A tyrosine projecting from a helix was the most distinctive feature of the site on this target, a periplasmic protein from Planctomycetota. All structures and binding outcomes described here were computed, not measured.

Target sequence: MPLFDATLAERVGSAIQTNPYLSGRTLRFEAHEGRITLNGVVASYFQKQMAQEVLKRVEGVEQIENQLEVSWC

Starting minibinder, 74 residues: SKSFAELDREFLRLMERSYPYMLEYYGGSEREVLAVFRFFYDGFRAHEGRARERVLADFTQFVAMARARVEAAR

That tyrosine, the target's Y45, formed a largely aromatic patch with F46, M50 and W72. Along the same target helix lay the polar Q49 and the charged E53, K56 and R57. The three-helix binder spanned these regions and served as the first running best.

## Mutant 1: R54K+D58T

The bottom line on R54K+D58T was much poorer predicted binding. On binder helix 3, R54 had rested against target W72, while D58 had touched target S44, Y45 and F46 and hydrogen-bonded to the Y45 backbone. Threonine lacks the carboxylate suited to such a bond, but the mutant had no reliable placement, and neither swap could be singled out.

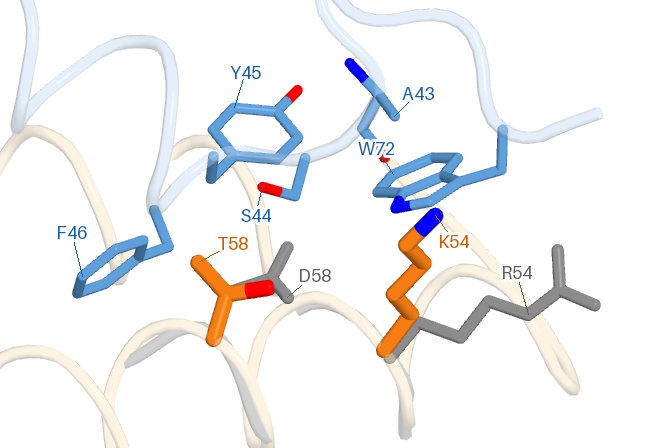
R54K+D58T is overlaid on the earlier pose near target Y45 and W72, with old side chains gray, new ones orange and target residues blue. The close-ups each come from a single predicted structure, whose polar contacts are dashed; the text counts only contacts that most of the models share.

## Mutant 2: H47N

Against the target, H47N was predicted to perform on par with the running best, and it was not kept. In a binder loop, asparagine retained histidine's hydrogen bond to target Y45 and its contact with W72. The ring's packing against Y45 was lost, apparently at little cost.

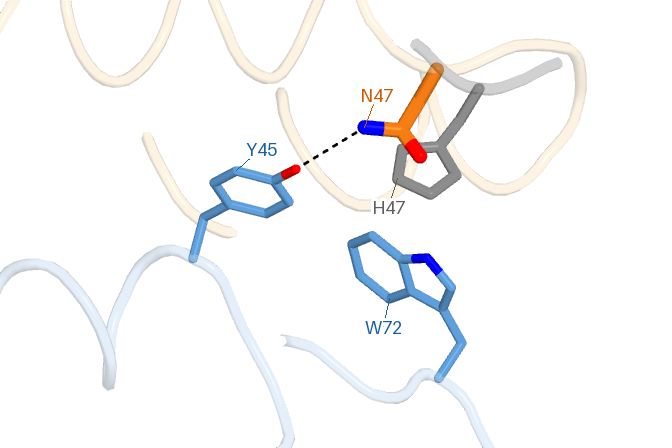
H47N is shown beside target Y45 and W72.

## Mutant 3: F40A+Q61I

Following F40A+Q61I, the target was expected to be bound far less well than by the running best. F40, on binder helix 2, had covered target Y45 and Q49, and Q61, on helix 3, had met target F46. No dependable complex emerged. Alanine may have left a hollow beside Y45, although Q61I could also have contributed.

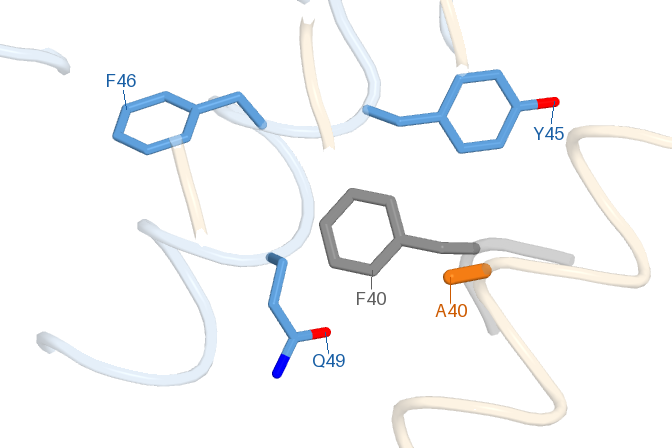
F40A is superimposed on the earlier pose near target Y45, F46 and Q49.

## Mutant 4: Y25Q+D58V

In Y25Q+D58V, the modelled interaction with the target was greatly weakened. Y25, on binder helix 1, had hydrogen-bonded to target E53 and R57. Glutamine has a shorter reach, and valine's side chain cannot replace the bond from binder D58 to the target backbone. With the mutant's position uncertain, either explanation remained possible.

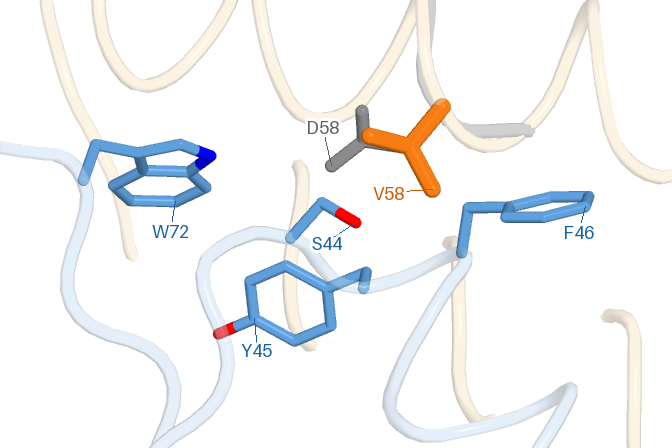
D58V is laid onto the earlier pose near target S44, Y45, F46 and W72.

## Mutant 5: D58W+R69Y

With D58W+R69Y, the binder ranked far below the running best in predicted binding. Replacing R69, on helix 3, removed a positive charge close to target R57, which in principle relieves repulsion. Any benefit may have been overwhelmed by putting a bulky indole in place of the binder's small aspartate, though no trustworthy pose was available to show this.

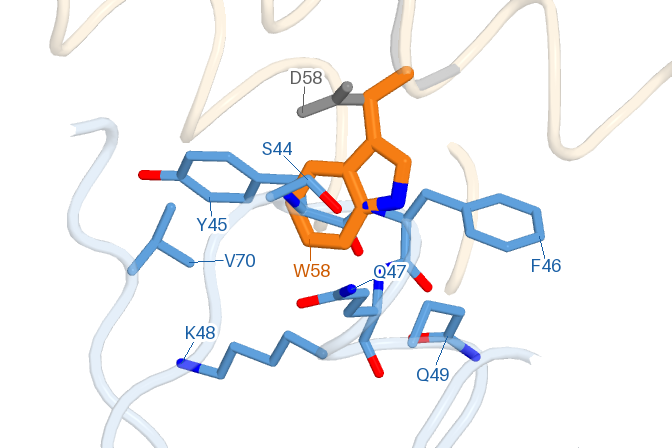
D58W is overlaid on the earlier pose near target S44, Y45 and F46.

## Mutant 6: V36T

V36T was flagged by the predictions as probably much tighter than the running best. Valine, on binder helix 2, had only grazed target Q49, whereas threonine hydrogen-bonded to it. The two side chains have nearly the same shape, so the hydroxyl probably gave the target's amide a partner without demanding more room. This mutant became the running best.

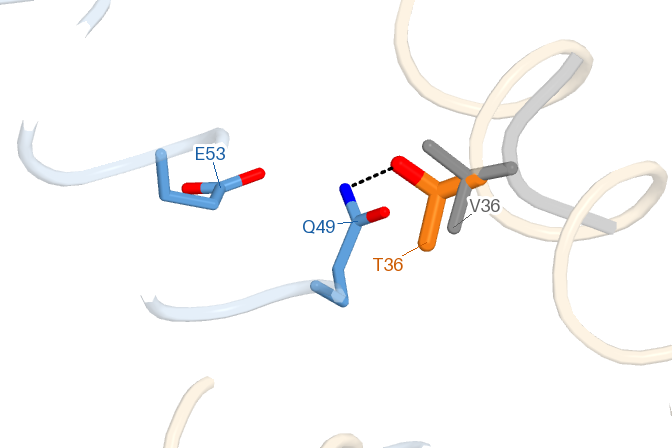
V36T is shown with target Q49 and E53.

## Mutant 7: D58F+M65F

For D58F+M65F, the result was much poorer predicted binding. In the running best, binder D58 hydrogen-bonded to target W72 as well as the Y45 backbone, and binder M65, farther along helix 3, lay against target Y21 and F46. Phenylalanine offers neither aspartate's polarity nor methionine's flexibility, and either shortcoming might explain why no convincing complex formed.

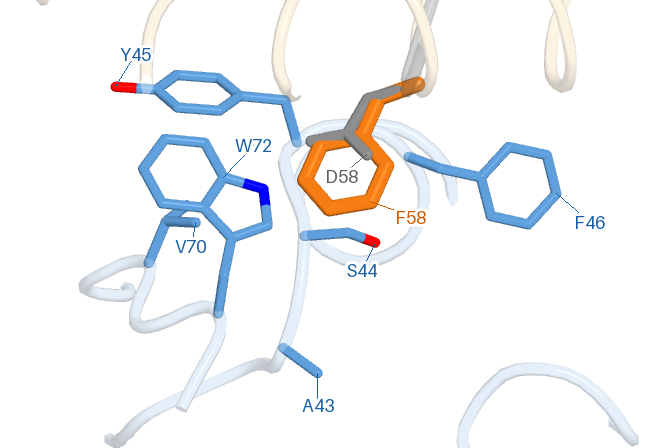
D58F is superimposed on the earlier pose near target S44, Y45, F46 and W72.

## Mutant 8: Y26N+F62N

Against the target, Y26N+F62N was predicted to perform far worse than the running best. Y26, on binder helix 1, had leaned on target E53 and hydrogen-bonded to it. F62, on helix 3, had stretched across target F46, Q49, M50 and E53. Small asparagines probably could not cover that surface, but the mutant's contacts were unresolved.

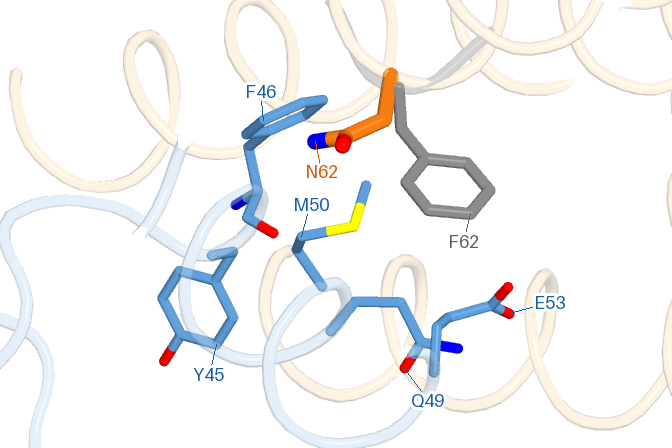
F62N is laid onto the earlier pose near target F46, Q49, M50 and E53.

## Mutant 9: F39I

Following F39I, the target was expected to be bound less well than by the running best. The phenylalanine on binder helix 2 had packed against target Y45, K48 and Q49, but isoleucine merely brushed Y45 and Q49. The shorter side chain apparently gave up packing and offered no polar interaction in return.

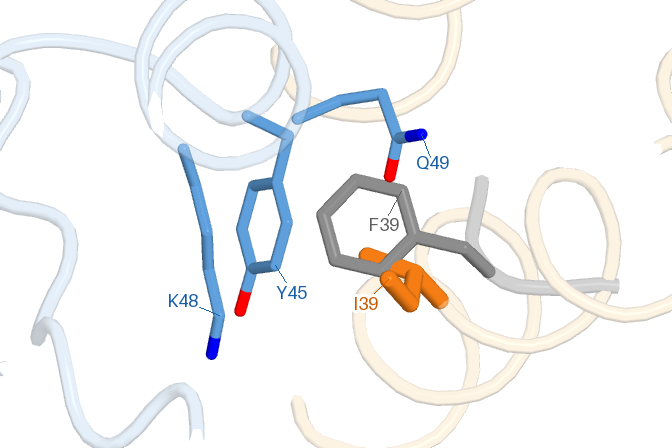
F39I is shown beside target Y45, K48 and Q49.

## Mutant 10: Y26E+F39N

In Y26E+F39N, the modelled interaction with the target was strengthened, and both swaps were carried forward. Binder E26 traded tyrosine's contacts with target E53 for a salt bridge to target K56, despite lying near E53's like charge. Binder N39 gave up the ring's packing but, unlike isoleucine, hydrogen-bonded to target Q49.

Elsewhere, binder T36 gained a hydrogen bond to target E53, while binder Y25 lost its own and bonded to target R57 through its backbone. The rearranged polar network plausibly outweighed the lost packing, although neither swap was tested alone.

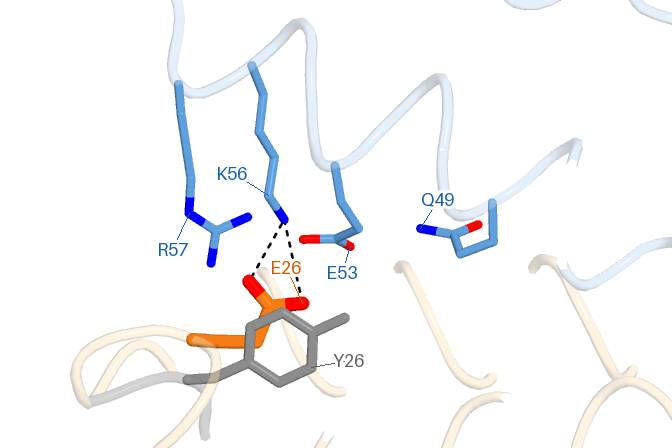
Y26E is shown with target Q49, E53, K56 and R57.

## Mutant 11: E32K+D58N

With E32K+D58N, predicted binding fell far below that of the running best, and the binder found no well-defined position. E32, on binder helix 2, had formed a salt bridge with target K56, which lysine would tend to repel. D58N preserved size while removing charge, but its effect could not be separated from that reversal.

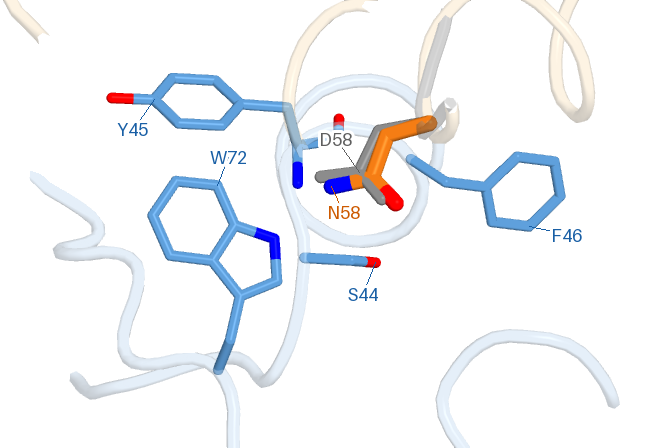
D58N is overlaid on the earlier pose near target S44, Y45, F46 and W72.

## Mutant 12: G43M+D58S

G43M+D58S was flagged by the predictions as probably much looser than the running best. G43, on binder helix 2, had scarcely reached target Y45. Methionine may have crowded that ring, or serine may have been too short to keep the hydrogen bonds of binder D58. The complex was too uncertain to distinguish these possibilities.

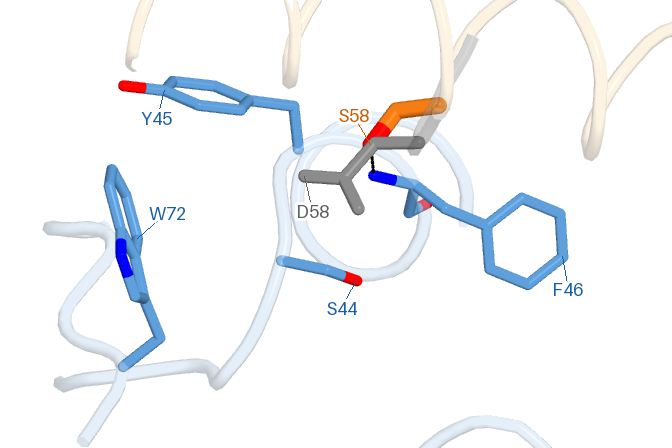
D58S is shown with target S44, Y45, F46 and W72.

## Mutant 13: R54Y+M65I

The bottom line on R54Y+M65I was much poorer computed binding. Binder Y54 still met target W72, and binder I65 retained target Y21 and F46 but lost methionine's contact with target M50. So modest a change in contacts did not explain the size of the drop.

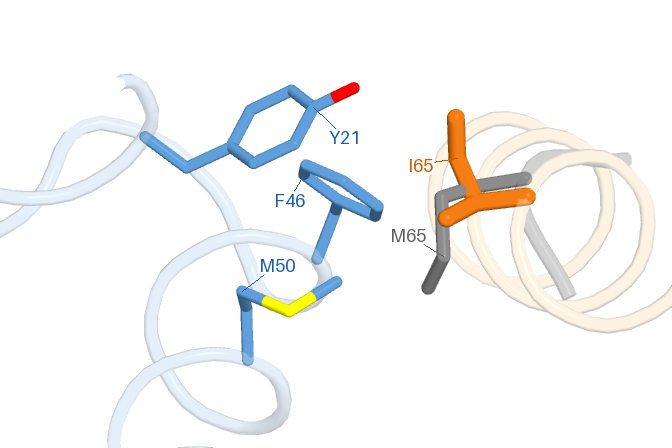
M65I is shown beside target Y21, F46 and M50.

## Mutant 14: G43A+E71L

Against the target, G43A+E71L was predicted to perform better than the running best, and it took over that role. Binder A43 packed against target Y45, which glycine had only skimmed. Its methyl group may have filled a small gap, and alanine also favors a helix more than glycine does. Position 71, on binder helix 3, had no persistent target contact before or after, but an indirect contribution could not be excluded.

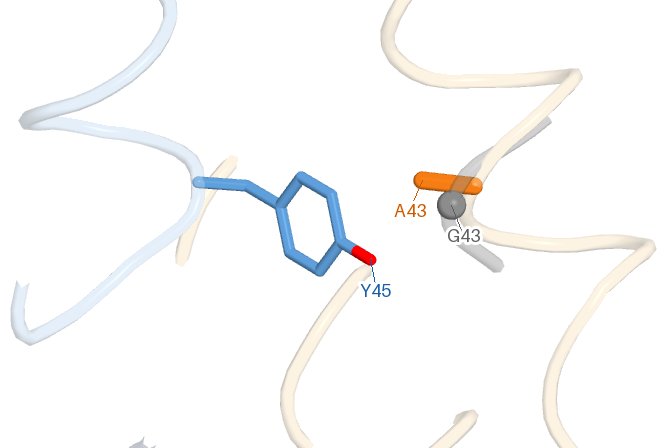
G43A is shown next to target Y45.

## Mutant 15: F62V

Following F62V, the target was expected to be bound far more weakly than by the running best. Valine still touched target F46 and Q49 but no longer reached E53. Binder T36 and N39 lost their respective hydrogen bonds to target E53 and Q49, and binder M65 parted from target Y21. The large ring therefore seemed to support the surrounding interface as well as its own contacts.

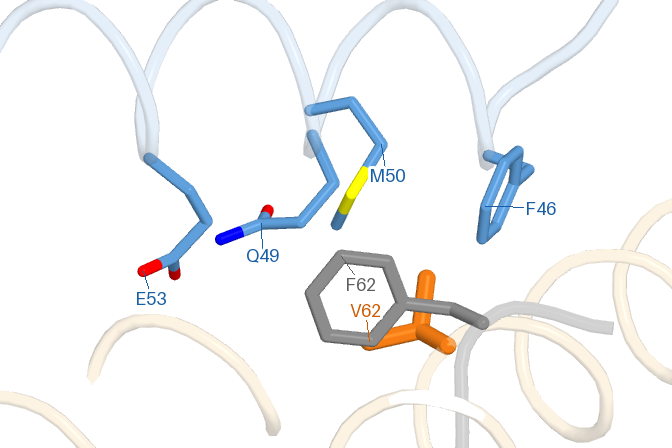
F62V is shown with target F46, Q49, M50 and E53.

## Mutant 16: F40D+D58L

In F40D+D58L, the modelled interaction was greatly weakened, and the binder sat differently on the target. Binder position 40 left target Y45 and Q49 to hydrogen-bond with S44 and touch F46. Binder position 58 lost its hydrogen bonds and settled against target F46 and M50. Exchanging polar and nonpolar character at these positions probably spoiled the original fit around target Y45.

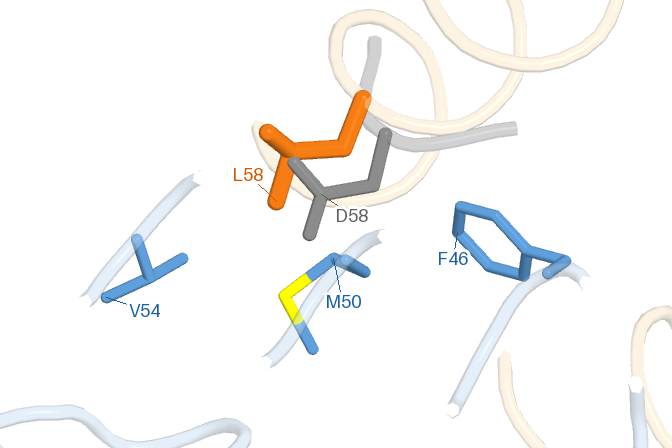
D58L is shown near target F46, M50 and V54, with the old binder laid onto the new pose.

## What the target favored

The best design overall was mutant 14, which carried Y26E+T36 and N39 from earlier rounds and so differed from the start by Y26E+V36T+F39N+G43A+E71L. It was predicted to bind far better than the starting design, with a confidently modelled interface.

Final sequence: SKSFAELDREFLRLMERSYPYMLEYEGGSEREVLATFRNFYDAFRAHEGRARERVLADFTQFVAMARARVLAAR

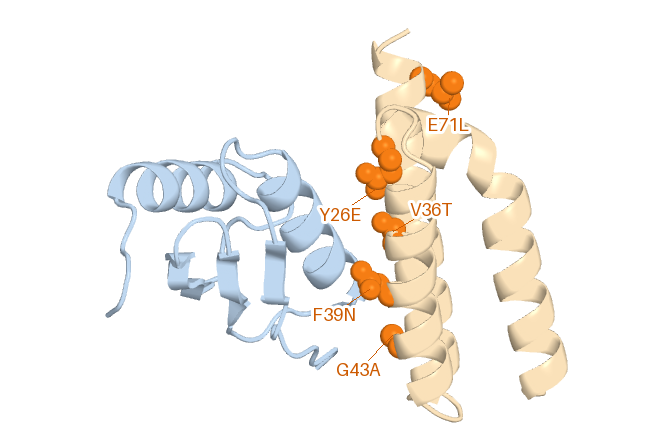
The whole final complex is shown with the target pale blue, the binder pale orange and side chains that differ from the start as orange spheres.

Around target Y45 and W72, the predictions favored close packing from binder F40, A43, R54 and V55, with hydrogen bonds from D58 and from histidine or asparagine at position 47. Over the target's F46 region, they favored a large ring at binder position 62, flanked by Q61 and a flexible M65. Target Q49 and E53 were best served by small polar partners, most clearly binder T36, with N39 also meeting Q49. Binder E26 and E32 supplied acidic partners for target K56, and binder Y25 lay against target E53 and R57.

The predictions argued against shorter aliphatic replacements for the binder's rings at positions 39 and 62 and, less directly, against a positive charge facing target K56. They also favored leaving binder D58 alone: every mutant that replaced it fared far worse, although each carried a second swap that may have shared the blame.